# Side-chain swaps in an antibody Fv modelled against a bacterial four-helix bundle protein

An arginine on the N-terminal loop of the target, a bacterial four-helix bundle protein, stands out in this site because both chains of the starting antibody Fv meet it. The site continues past a neighbouring lysine to adjacent helices, where an aspartate borders a hydrophobic patch. All structures and binding effects described here are inferred by computation rather than observed.

Target sequence: MQRKFDLKERILSFILQVIALTKKLPQDRTNAVFVNQIIRSVTSVGANYEEADGARSKRELISIMGIVKKEAKETKYWLEIIKLANPKLLREAEKLQDENEEIIKITAKIIINSSN

Starting Fv: VH: QVQLVQSGAEVKKPGSSVKVSCKASGYVVLYYYISWVRQAPGQGLEWIGGIYMGDGDTNYNAKFQGRVTITVDKSTTTAYMELSSLRSEDTAVYFCARHFHLFGTASLRVWGQGTTVTVSS VL: DIQMTQSPSSLSASVGDRVTITCKASQSISTALAWYQQKPGKAPKFLIYAASTRASGVPDRFSGSGSGTDFTLTISSLQPEDFATYFCQQSSSDPLTFGQGTKLEIK

Computed backbone of the complex, before any changes:
């Protein structure tokens, strides 16, 4: 069966793939910092998306989706740092950055469409 | 938490049509499916069809193909199900439900309160 | 269409009992199975998805298991509020189909 994506599922899948990437990182002090930061930001994408869906007002939806977008951009930054610091994982990090960018675009589209 | 609020009960004559609405409470993101499910008195649950709220794409149970039309009004985040050529066997409670897709599965997480449709002469 | 067959159709039990309800699919649905609880005059309540994962807020006395064609819902210690009708539902292919239901009654 071919179904169109459910954004909750897509975000959750992204979160799980980022977690899987962090488990492949060398266990050193530098990577431990990156892991702590990216886990916070990527799980916050999901948590804030859950809060945004069914918001009590258009203003609230836009505000919380702004936080989703902000956290997704921070996740993209930490993926870049992880990529540069761990060249053996370059292609995996780049695949996640591409999906991260798609999620950022979708959140921006939601904000724009809700602002009209 | 999102709620689905359906239109009120309907009493209809055979041969007529009924249109039931299903409105999401609050402001929702449109990247999801809504299904319609009915339950005749004392009977089980029967899937009628569904719609992707983002673009209005529909799929129907073949049993209802030709008699059912499911539509969406994106501006009000409201789905509609219209069933035509009503018969007494169409007497049921009609539910809308929002899909929840996780781990490659679809389930019906959030249900409307139901709309009773009675078809009698 | 994938047919879902529940057994038993009805069941009498006492508070504190362990009960098991089964659901059999006419073809493999992997883990694409959900369970619902329905009380008279109410909409179904979402209990279990992906065969074995409890929905948020569902008590841990409810558990689901199975894969492929054979699935089980277990209530480990019945409470008074658990007397209801239970339905399974497959989402492997359209049309979505439900089991015929299992009515759980107080003895």
């Amino acid at each position: 069966m071919q179904r169109k994506f459910d954004l909750k599922e897509r975000i959750l899948s992204f979160i799980l793939q980022v977690i899987a990437l962090t488990k492949k990182l060398p266990q050193d002090r530098t990577n431990a910092v990156f892991v702590n930061q990216i886990i916070r930001s990527v799980t916050s994408v999901g948590a804030n998306y859950e809060e945004a869906d069914g918001a009590r007002s258009k203003r609230e939806l836009i505000s919380i989706m702004g936080i989703v977008k902000k956290e997704a951009k921070e996740t993209k930054y930490w993926l870049e740092i992880i990529k540069l610091a761990n060249p053996k994982l370059l292609r995996e990090a780049e695949k996640l950055q591409d999906e991260n960018e798609e999620i950022i675009k979708i959140t921006a589209k939601i904000i724009i469409n809700s602002s009209n | 938490q999102v709620q689905l609020v359906q239109s009120g009960a309907e009493v209809k004559k055979p041969g007529s049509s009924v249109k039931v609405s299903c409105k999401a409470s609050g402001y929702v993101v449109l990247y999801y499916y809504i299904s319609w499910v009915r339950q005749a008195p004392g009977q089980g649950l029967e899937w009628i069809g569904g719609i992707y709220m983002g673009d209005g794409d529909t799929n129907y149970n073949a049993k209802f193909q030709g008699r059912v039309t499911i539509t969406v009004d994106k501006s009000t985040t409201t789905a509609y199900m219209e069933l035509s050529s009503l018969r007494s066997e169409d007497t049921a409670v009609y539910f809308c439900a929002r899909h929840f897709h996780l781990f490659g599965t679809a389930s019906l997480r959030v249900w409307g309160q139901g709309t009773t449709v009675t078809v009698s002469s | 269409d994938i047919q879902m067959t529940q057994s038993p159709s009805s069941l009498s039990a006492s508070v504190g009992d362990r009960v098991t309800i089964t659901c059999k699919a006419s073809q493999s649905i992997s883990t694409a199975l959900a369970w619902y609880q329905q009380k008279p005059g109410k909409a179904p309540k979402f209990l279990i998805y992906a065969a074995s994962t409890r929905a948020s807020g569902v008590p841990d006395r409810f558990s689901g298991s199975g894969s492929g064609t054979d699935f089980t819902l277990t209530i480990s210690s019945l409470q008074p509020e658990d007397f209801a009708t239970y339905f399974c539902q497959q989402s492997s292919s359209d049309p979505l189909t439900f089991g015929q239901g299992t009515k759980l009654e107080i003895k």

The prefixes H: and L: mark the binder's heavy and light chains, and unprefixed residues belong to the target. Numbering is sequential along each chain.

## Trial 1: H:Tyr33Trp and H:Ala106Trp

Predicted affinity following H:Tyr33Trp and H:Ala106Trp is much lower than that of the starting design. H:Tyr33 lies against Arg3 and Lys4 and hydrogen-bonds to the Lys4 backbone, while H:Ala106 also touches Arg3. The variant cannot be placed reliably on the target, perhaps because the swaps remove the hydroxyl and crowd the loop with indole rings.

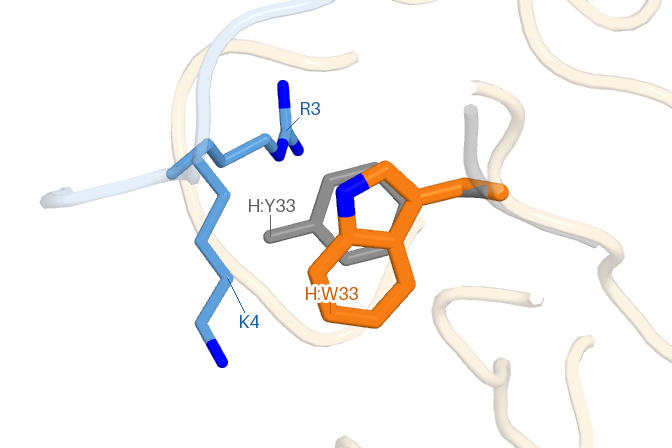
H:Tyr33Trp overlaid on the earlier pose, with the old side chain gray, the new one orange, and target residues Arg3 and Lys4 blue. Dashes in these pictures mark polar contacts in a single prediction; the text goes by what most predictions agree on, which may be fewer bonds.

## Trial 2: H:Val28Asp and H:Arg98Pro

Next to the best design so far, still the starting Fv, the H:Val28Asp, H:Arg98Pro variant is predicted to bind far worse. H:Val28 only grazes Asp53 and Gly54, whereas H:Arg98 forms a salt bridge with Asp53. No dependable pose emerges, but the swaps remove that bridge and could put a repelling carboxylate beside Asp53.

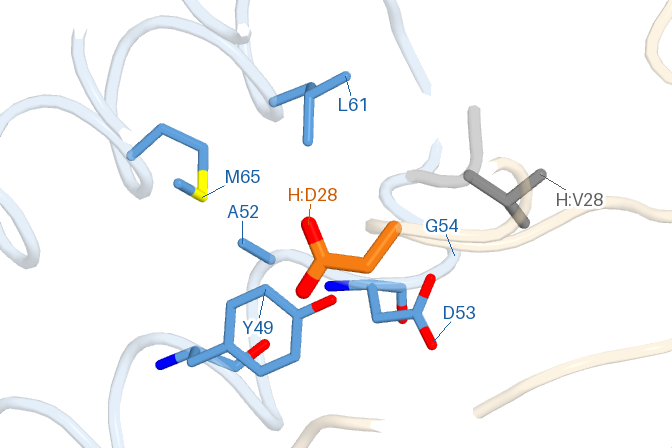
H:Val28Asp overlaid on the earlier pose, near Tyr49, Asp53 and Gly54.

## Trial 3: H:Val29His and H:Tyr31Arg

With H:Val29His and H:Tyr31Arg, the modelled grip on the target is much looser than before. H:Val29 rests against Tyr49 and Ile110, and H:Tyr31 against Phe5, Leu7, Ile106 and Ile110. The new contacts are uncertain, but this largely hydrophobic surface probably offers little to a polar imidazole or a charged guanidinium group.

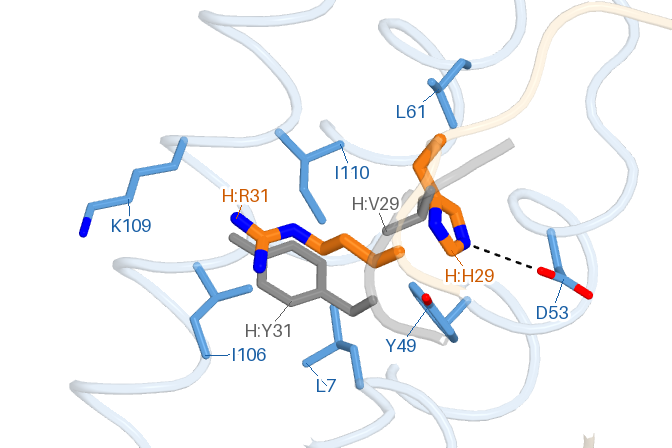
H:Val29His and H:Tyr31Arg with Leu7, Tyr49, Ile106 and Ile110.

## Trial 4: H:Tyr27Trp and L:Asp94Thr

Computed affinity following H:Tyr27Trp and L:Asp94Thr turns out far lower. H:Tyr27 lies along Arg56, Ser57, Lys58 and Leu61, with backbone hydrogen bonds to Gly54 and Ala55. L:Asp94 touches Met1 and pairs with the charge of Arg3. The variant has no well-defined pose, and either the larger ring or the lost salt bridge could be responsible.

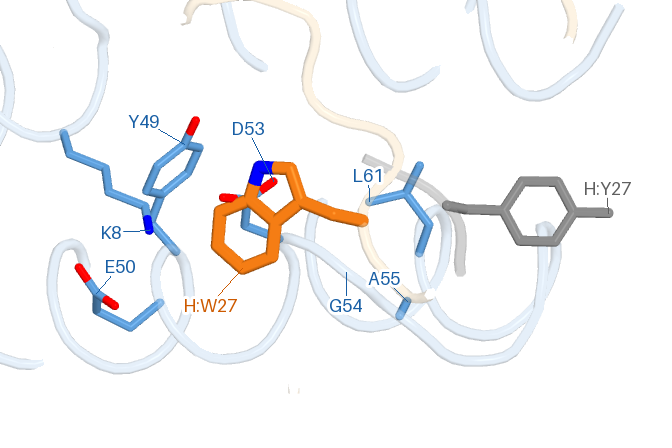
H:Tyr27Trp overlaid on the earlier pose, near Gly54, Ala55 and Leu61.

## Trial 5: H:Tyr27Trp and H:Gly104Thr

Compared with the best design so far, the H:Tyr27Trp, H:Gly104Thr variant is expected to bind much worse. Its placement is again unresolved, and a second loss with H:Trp27 suggests that tyrosine fits this edge of the site better. However, H:Gly104, which only brushes Glu9, may allow a CDR-H3 backbone shape that threonine resists.

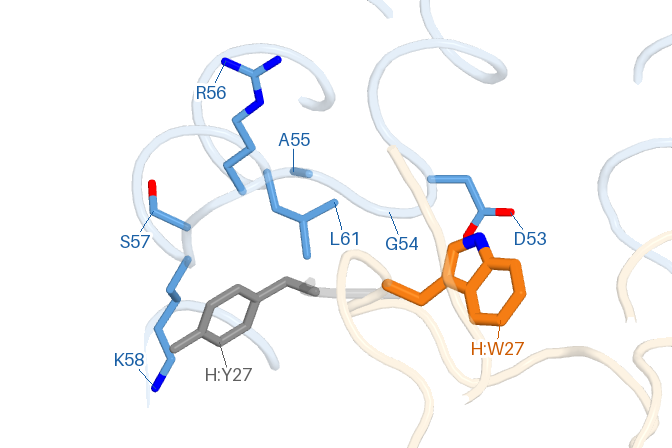
H:Tyr27Trp overlaid on the earlier pose, near Arg56, Ser57, Lys58 and Leu61.

## Trial 6: H:Gly26Met and H:Tyr27Glu

The predicted grip of the H:Gly26Met, H:Tyr27Glu variant is far looser than before. H:Gly26 sits at the fringe of Gly54 and Ala55, where methionine may lack room. Glutamate could in principle pair with Arg56 or Lys58, but it gives up the aromatic face that lies along them, and no reliable complex results.

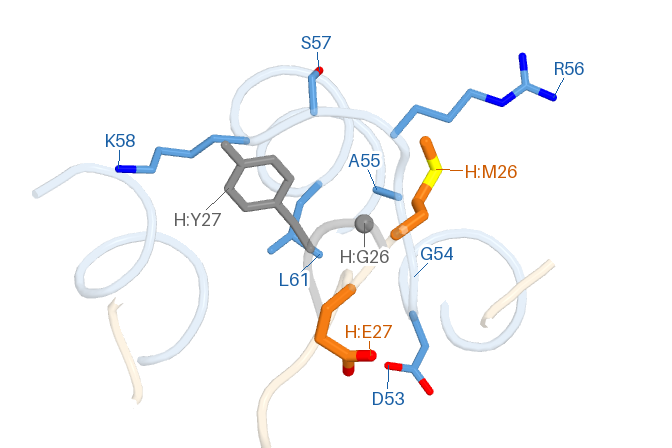
H:Gly26Met and H:Tyr27Glu overlaid on the earlier pose, near Asp53 through Lys58 and Leu61.

## Trial 7: H:Arg98Tyr and H:His101Tyr

Modelled affinity after H:Arg98Tyr and H:His101Tyr is much lower. H:Arg98 bridges to Asp53 but also sits near the like charge of Lys8, and H:His101 contacts Arg3 and Asp6. Neither tyrosine can be positioned with confidence. Any relief of repulsion seems outweighed by the lost bridge, the larger ring at H:101, or both.

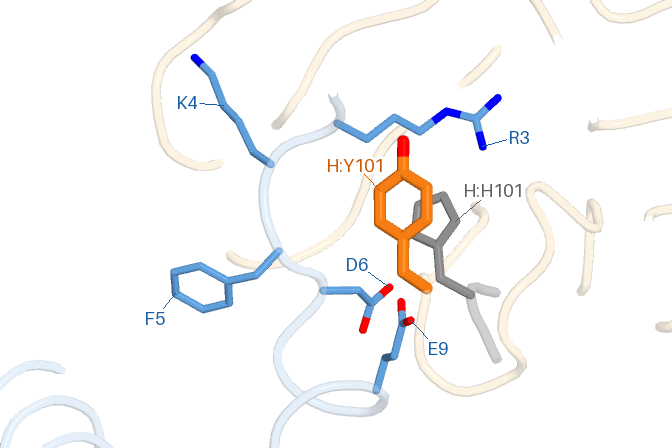
H:His101Tyr overlaid on the earlier pose, near Arg3, Phe5 and Asp6.

## Trial 8: H:Tyr33Arg and L:Thr31Tyr

Against the best design so far, the H:Tyr33Arg, L:Thr31Tyr variant is computed to bind far worse. L:Thr31 has no persistent target contact, while H:Tyr33 lies against Arg3 and Lys4, which would plausibly repel an arginine. Without a trustworthy pose, an effect of the light-chain swap cannot be excluded.

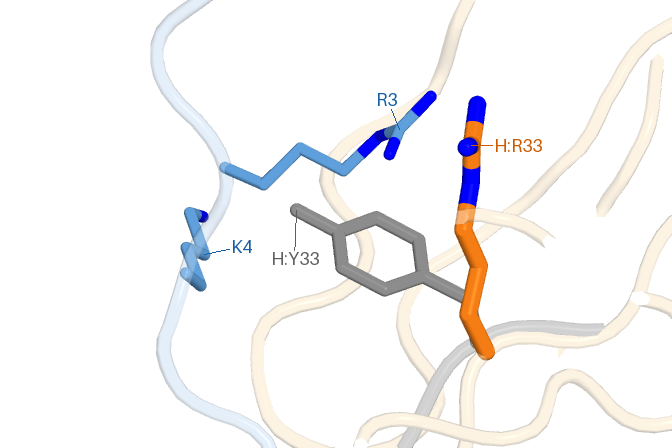
H:Tyr33Arg overlaid on the earlier pose, beside Arg3 and Lys4.

## Trial 9: H:Val28Ile and H:Tyr33Arg

With H:Val28Ile and H:Tyr33Arg, the expected grip is much looser than before. Isoleucine adds just one carbon to a side chain that hardly reaches the target, yet the binding mode becomes uncertain. Suspicion therefore falls again on placing H:Arg33 beside Arg3 and Lys4. The starting Fv remains the best design so far.

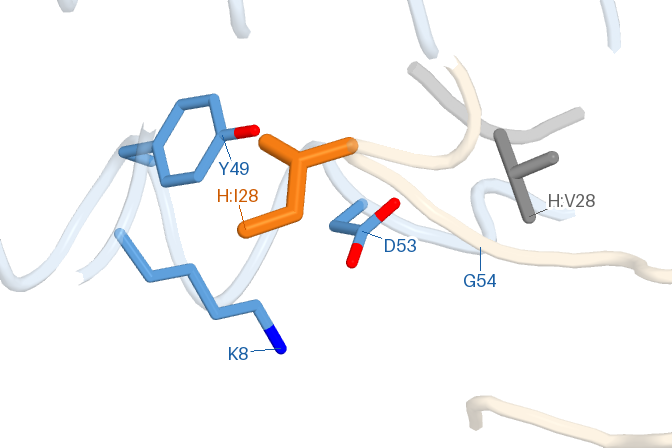
H:Val28Ile overlaid on the earlier pose, near Tyr49, Asp53 and Gly54.

## Trial 10: H:Val28Leu and L:Ser92Tyr

Predicted affinity following H:Val28Leu and L:Ser92Tyr turns out higher, and both swaps are carried forward. Where valine skimmed Asp53 and Gly54, H:Leu28 nestles among Tyr49, Ala52, Asp53, Leu61 and Ile110. L:Ser92 brushed Met1, and L:Tyr92 makes no lasting contact. Leucine's longer reach into the hydrophobic patch is a plausible explanation, although neither swap is tested alone.

Elsewhere, H:Tyr32 gains a hydrogen bond to Asp53, and H:Phe100 meets Asp6 and Lys8. H:Tyr27 loses its backbone bonds to Gly54 and Ala55, and H:Val29 leaves Tyr49.

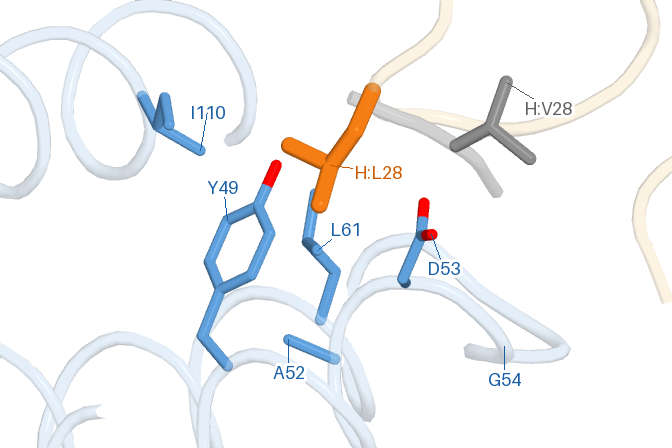
H:Val28Leu with Tyr49, Ala52, Asp53, Leu61 and Ile110.

## Trial 11: H:Leu102Thr and L:Pro95Val

Next to the best design so far, now that of trial 10, the H:Leu102Thr, L:Pro95Val variant is predicted to bind much worse. H:Leu102 makes hydrophobic contact with Leu12, which the shorter, more polar threonine may not sustain. L:Pro95 has no stable target contact but may hold CDR-L3 in shape. The new pose is too uncertain to separate these explanations.

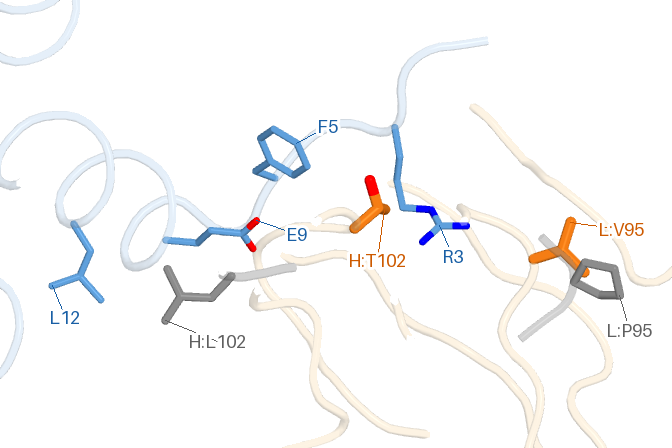
H:Leu102Thr and L:Pro95Val overlaid on the earlier pose, with Arg3, Phe5, Glu9 and Leu12.

## Trial 12: H:Phe100Lys and H:His101Tyr

The computed grip of the H:Phe100Lys, H:His101Tyr variant is far looser than before. H:Phe100 lies across Asp6 and Lys8, and H:His101 now rests on Phe5. Their replacements find no settled arrangement. Lysine gives up a flat packing surface and may be repelled by Lys8, while H:Tyr101 accompanies a large loss for the second time.

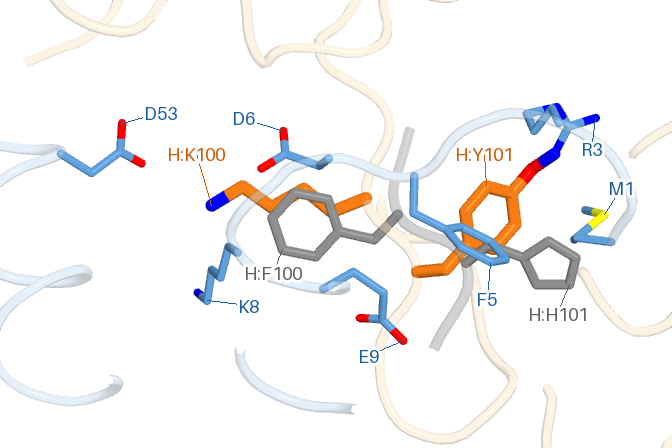
H:Phe100Lys and H:His101Tyr with Phe5, Asp6, Lys8 and Glu9.

## Trial 13: H:Arg98Ile and H:Phe103Leu

Expected affinity after H:Arg98Ile and H:Phe103Leu is much lower. In the best design so far, H:Arg98 forms salt bridges with Asp6 and Asp53, and H:Phe103 touches Leu16. The variant cannot be placed reliably. Like proline and tyrosine earlier, isoleucine removes the charge at H:98, which suggests a shared cause, though leucine may also cover Leu16 less well.

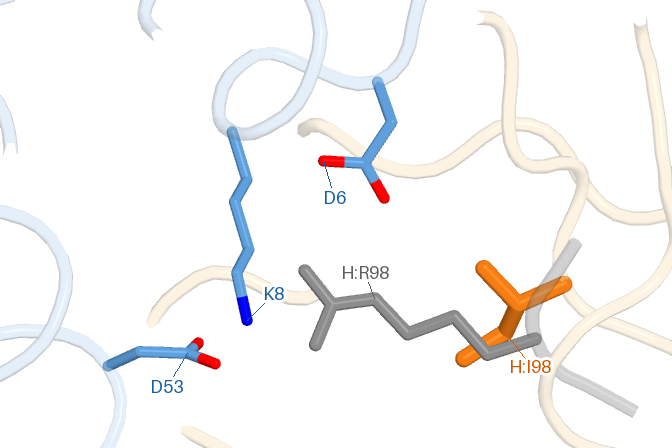
H:Arg98Ile with Asp6, Lys8 and Asp53.

## Trial 14: H:Leu28Thr and H:His99Phe

Relative to the best design so far, the H:Leu28Thr, H:His99Phe variant is predicted to bind better, and both swaps are kept. H:Thr28 gives up Ala52 and Leu61 but still touches Tyr49 and Ile110, and it hydrogen-bonds to Asp53. Its methyl and hydroxyl groups appear to suit this boundary between nonpolar and charged surface.

H:Phe99 loses histidine's hydrogen bond to Arg3 but stays against that residue, which H:Trp47, H:Asn59 and H:His101 now also contact. The gain could come from this fuller enclosure of Arg3, from threonine's hydrogen bond, or from both.

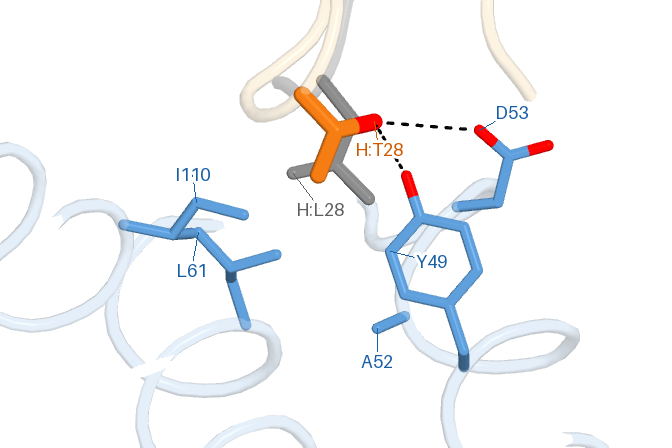
H:Leu28Thr with Tyr49, Ala52, Asp53, Leu61 and Ile110.

## Trial 15: H:Asp55Leu and H:Phe100Tyr

With H:Asp55Leu and H:Phe100Tyr, the modelled grip is much looser than that of the trial 14 design. H:Asp55 forms a salt bridge with Lys4 that leucine cannot replace. H:Phe100 fits against Asp6, Lys8 and Glu9, where an added hydroxyl might lack room. No clear pose shows which change matters more.

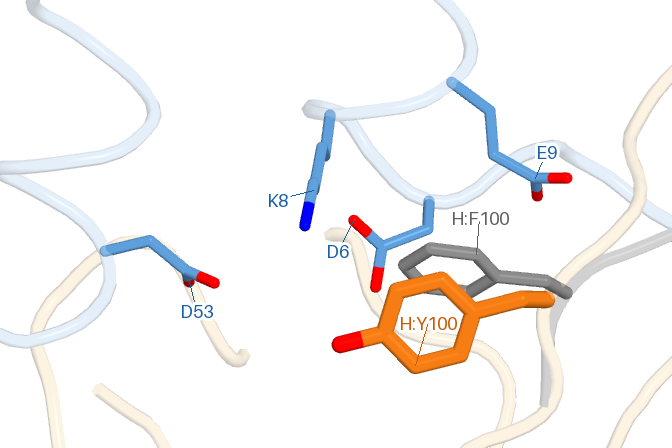
H:Phe100Tyr overlaid on the earlier pose, near Asp6, Lys8 and Glu9.

## Trial 16: H:His101Ser and H:Leu102Pro

Computed affinity following H:His101Ser and H:Leu102Pro turns out far lower. H:His101 contacts Arg3 and Phe5 and hydrogen-bonds to the Lys4 backbone. H:Leu102 lies against Phe5, Glu9, Leu12 and Ser13, and both binder residues bond to Glu9 through their backbones. The new geometry is unresolved, but serine is probably too short to replace the ring, and proline has no amide hydrogen to offer Glu9.

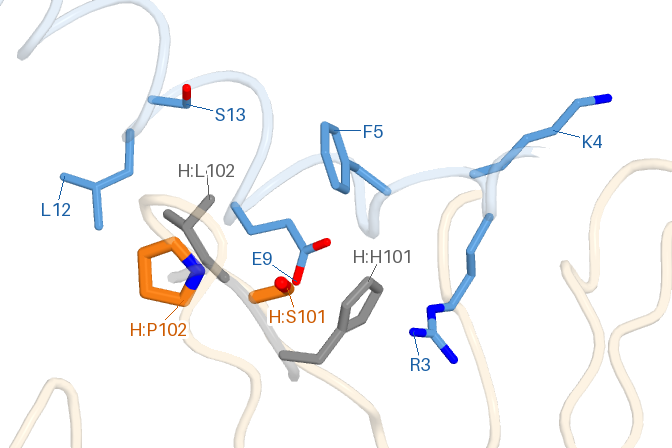
H:His101Ser and H:Leu102Pro with Arg3, Lys4, Phe5, Glu9, Leu12 and Ser13.

## The best design overall

The trial 14 design ranks highest, differing from the start by H:Val28Thr, H:His99Phe and L:Ser92Tyr. It is predicted to bind far better than the starting Fv, with moderate confidence in its modelled interface.

Final Fv: VH: QVQLVQSGAEVKKPGSSVKVSCKASGYTVLYYYISWVRQAPGQGLEWIGGIYMGDGDTNYNAKFQGRVTITVDKSTTTAYMELSSLRSEDTAVYFCARFFHLFGTASLRVWGQGTTVTVSS VL: DIQMTQSPSSLSASVGDRVTITCKASQSISTALAWYQQKPGKAPKFLIYAASTRASGVPDRFSGSGSGTDFTLTISSLQPEDFATYFCQQSYSDPLTFGQGTKLEIK

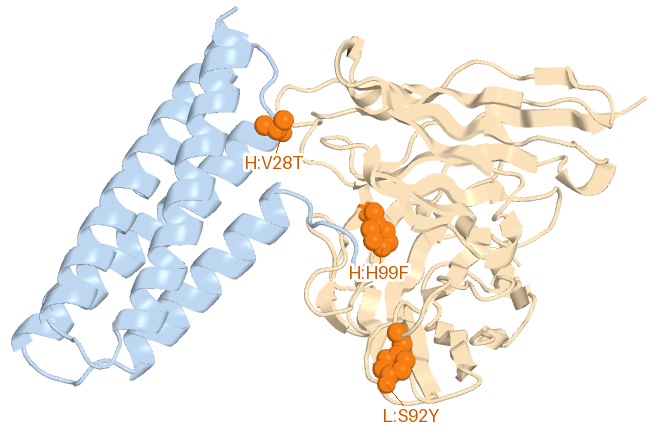
The final complex, with the target pale blue, the binder pale orange, and side chains that differ from the start as orange spheres.

## What the target wants from a binder

At the basic N-terminal loop, the predictions favor aromatic packing flanked by acids. H:Tyr33, H:Trp47 and H:Phe99 surround Arg3 while L:Asp94 pairs with its charge, and H:Tyr52, H:Asp55 and H:Asp57 treat Lys4 similarly. Along the adjoining loop and helix, they favor H:Phe100, H:His101, H:Leu102 and H:Phe103, with backbone amides available to Glu9.

Around Asp53, they favor a positive charge at H:98, which also reaches Asp6, and a hydrogen-bond donor at H:32. Position H:28 does best with a side chain that engages Tyr49 and Ile110, either leucine or, in the top design, threonine. Tyrosines at H:27 and H:31 cover the neighbouring surfaces around Leu61 and Leu7.

Because every swap comes paired with another, individual penalties remain inferences. The predictions nonetheless argue against positive charge beside Arg3 and Lys4, removing salt-bridge partners, enlarging the rings at H:27, H:33 or H:101, replacing hydrophobic contacts with charged groups, and introducing proline where CDR-H3 meets the target.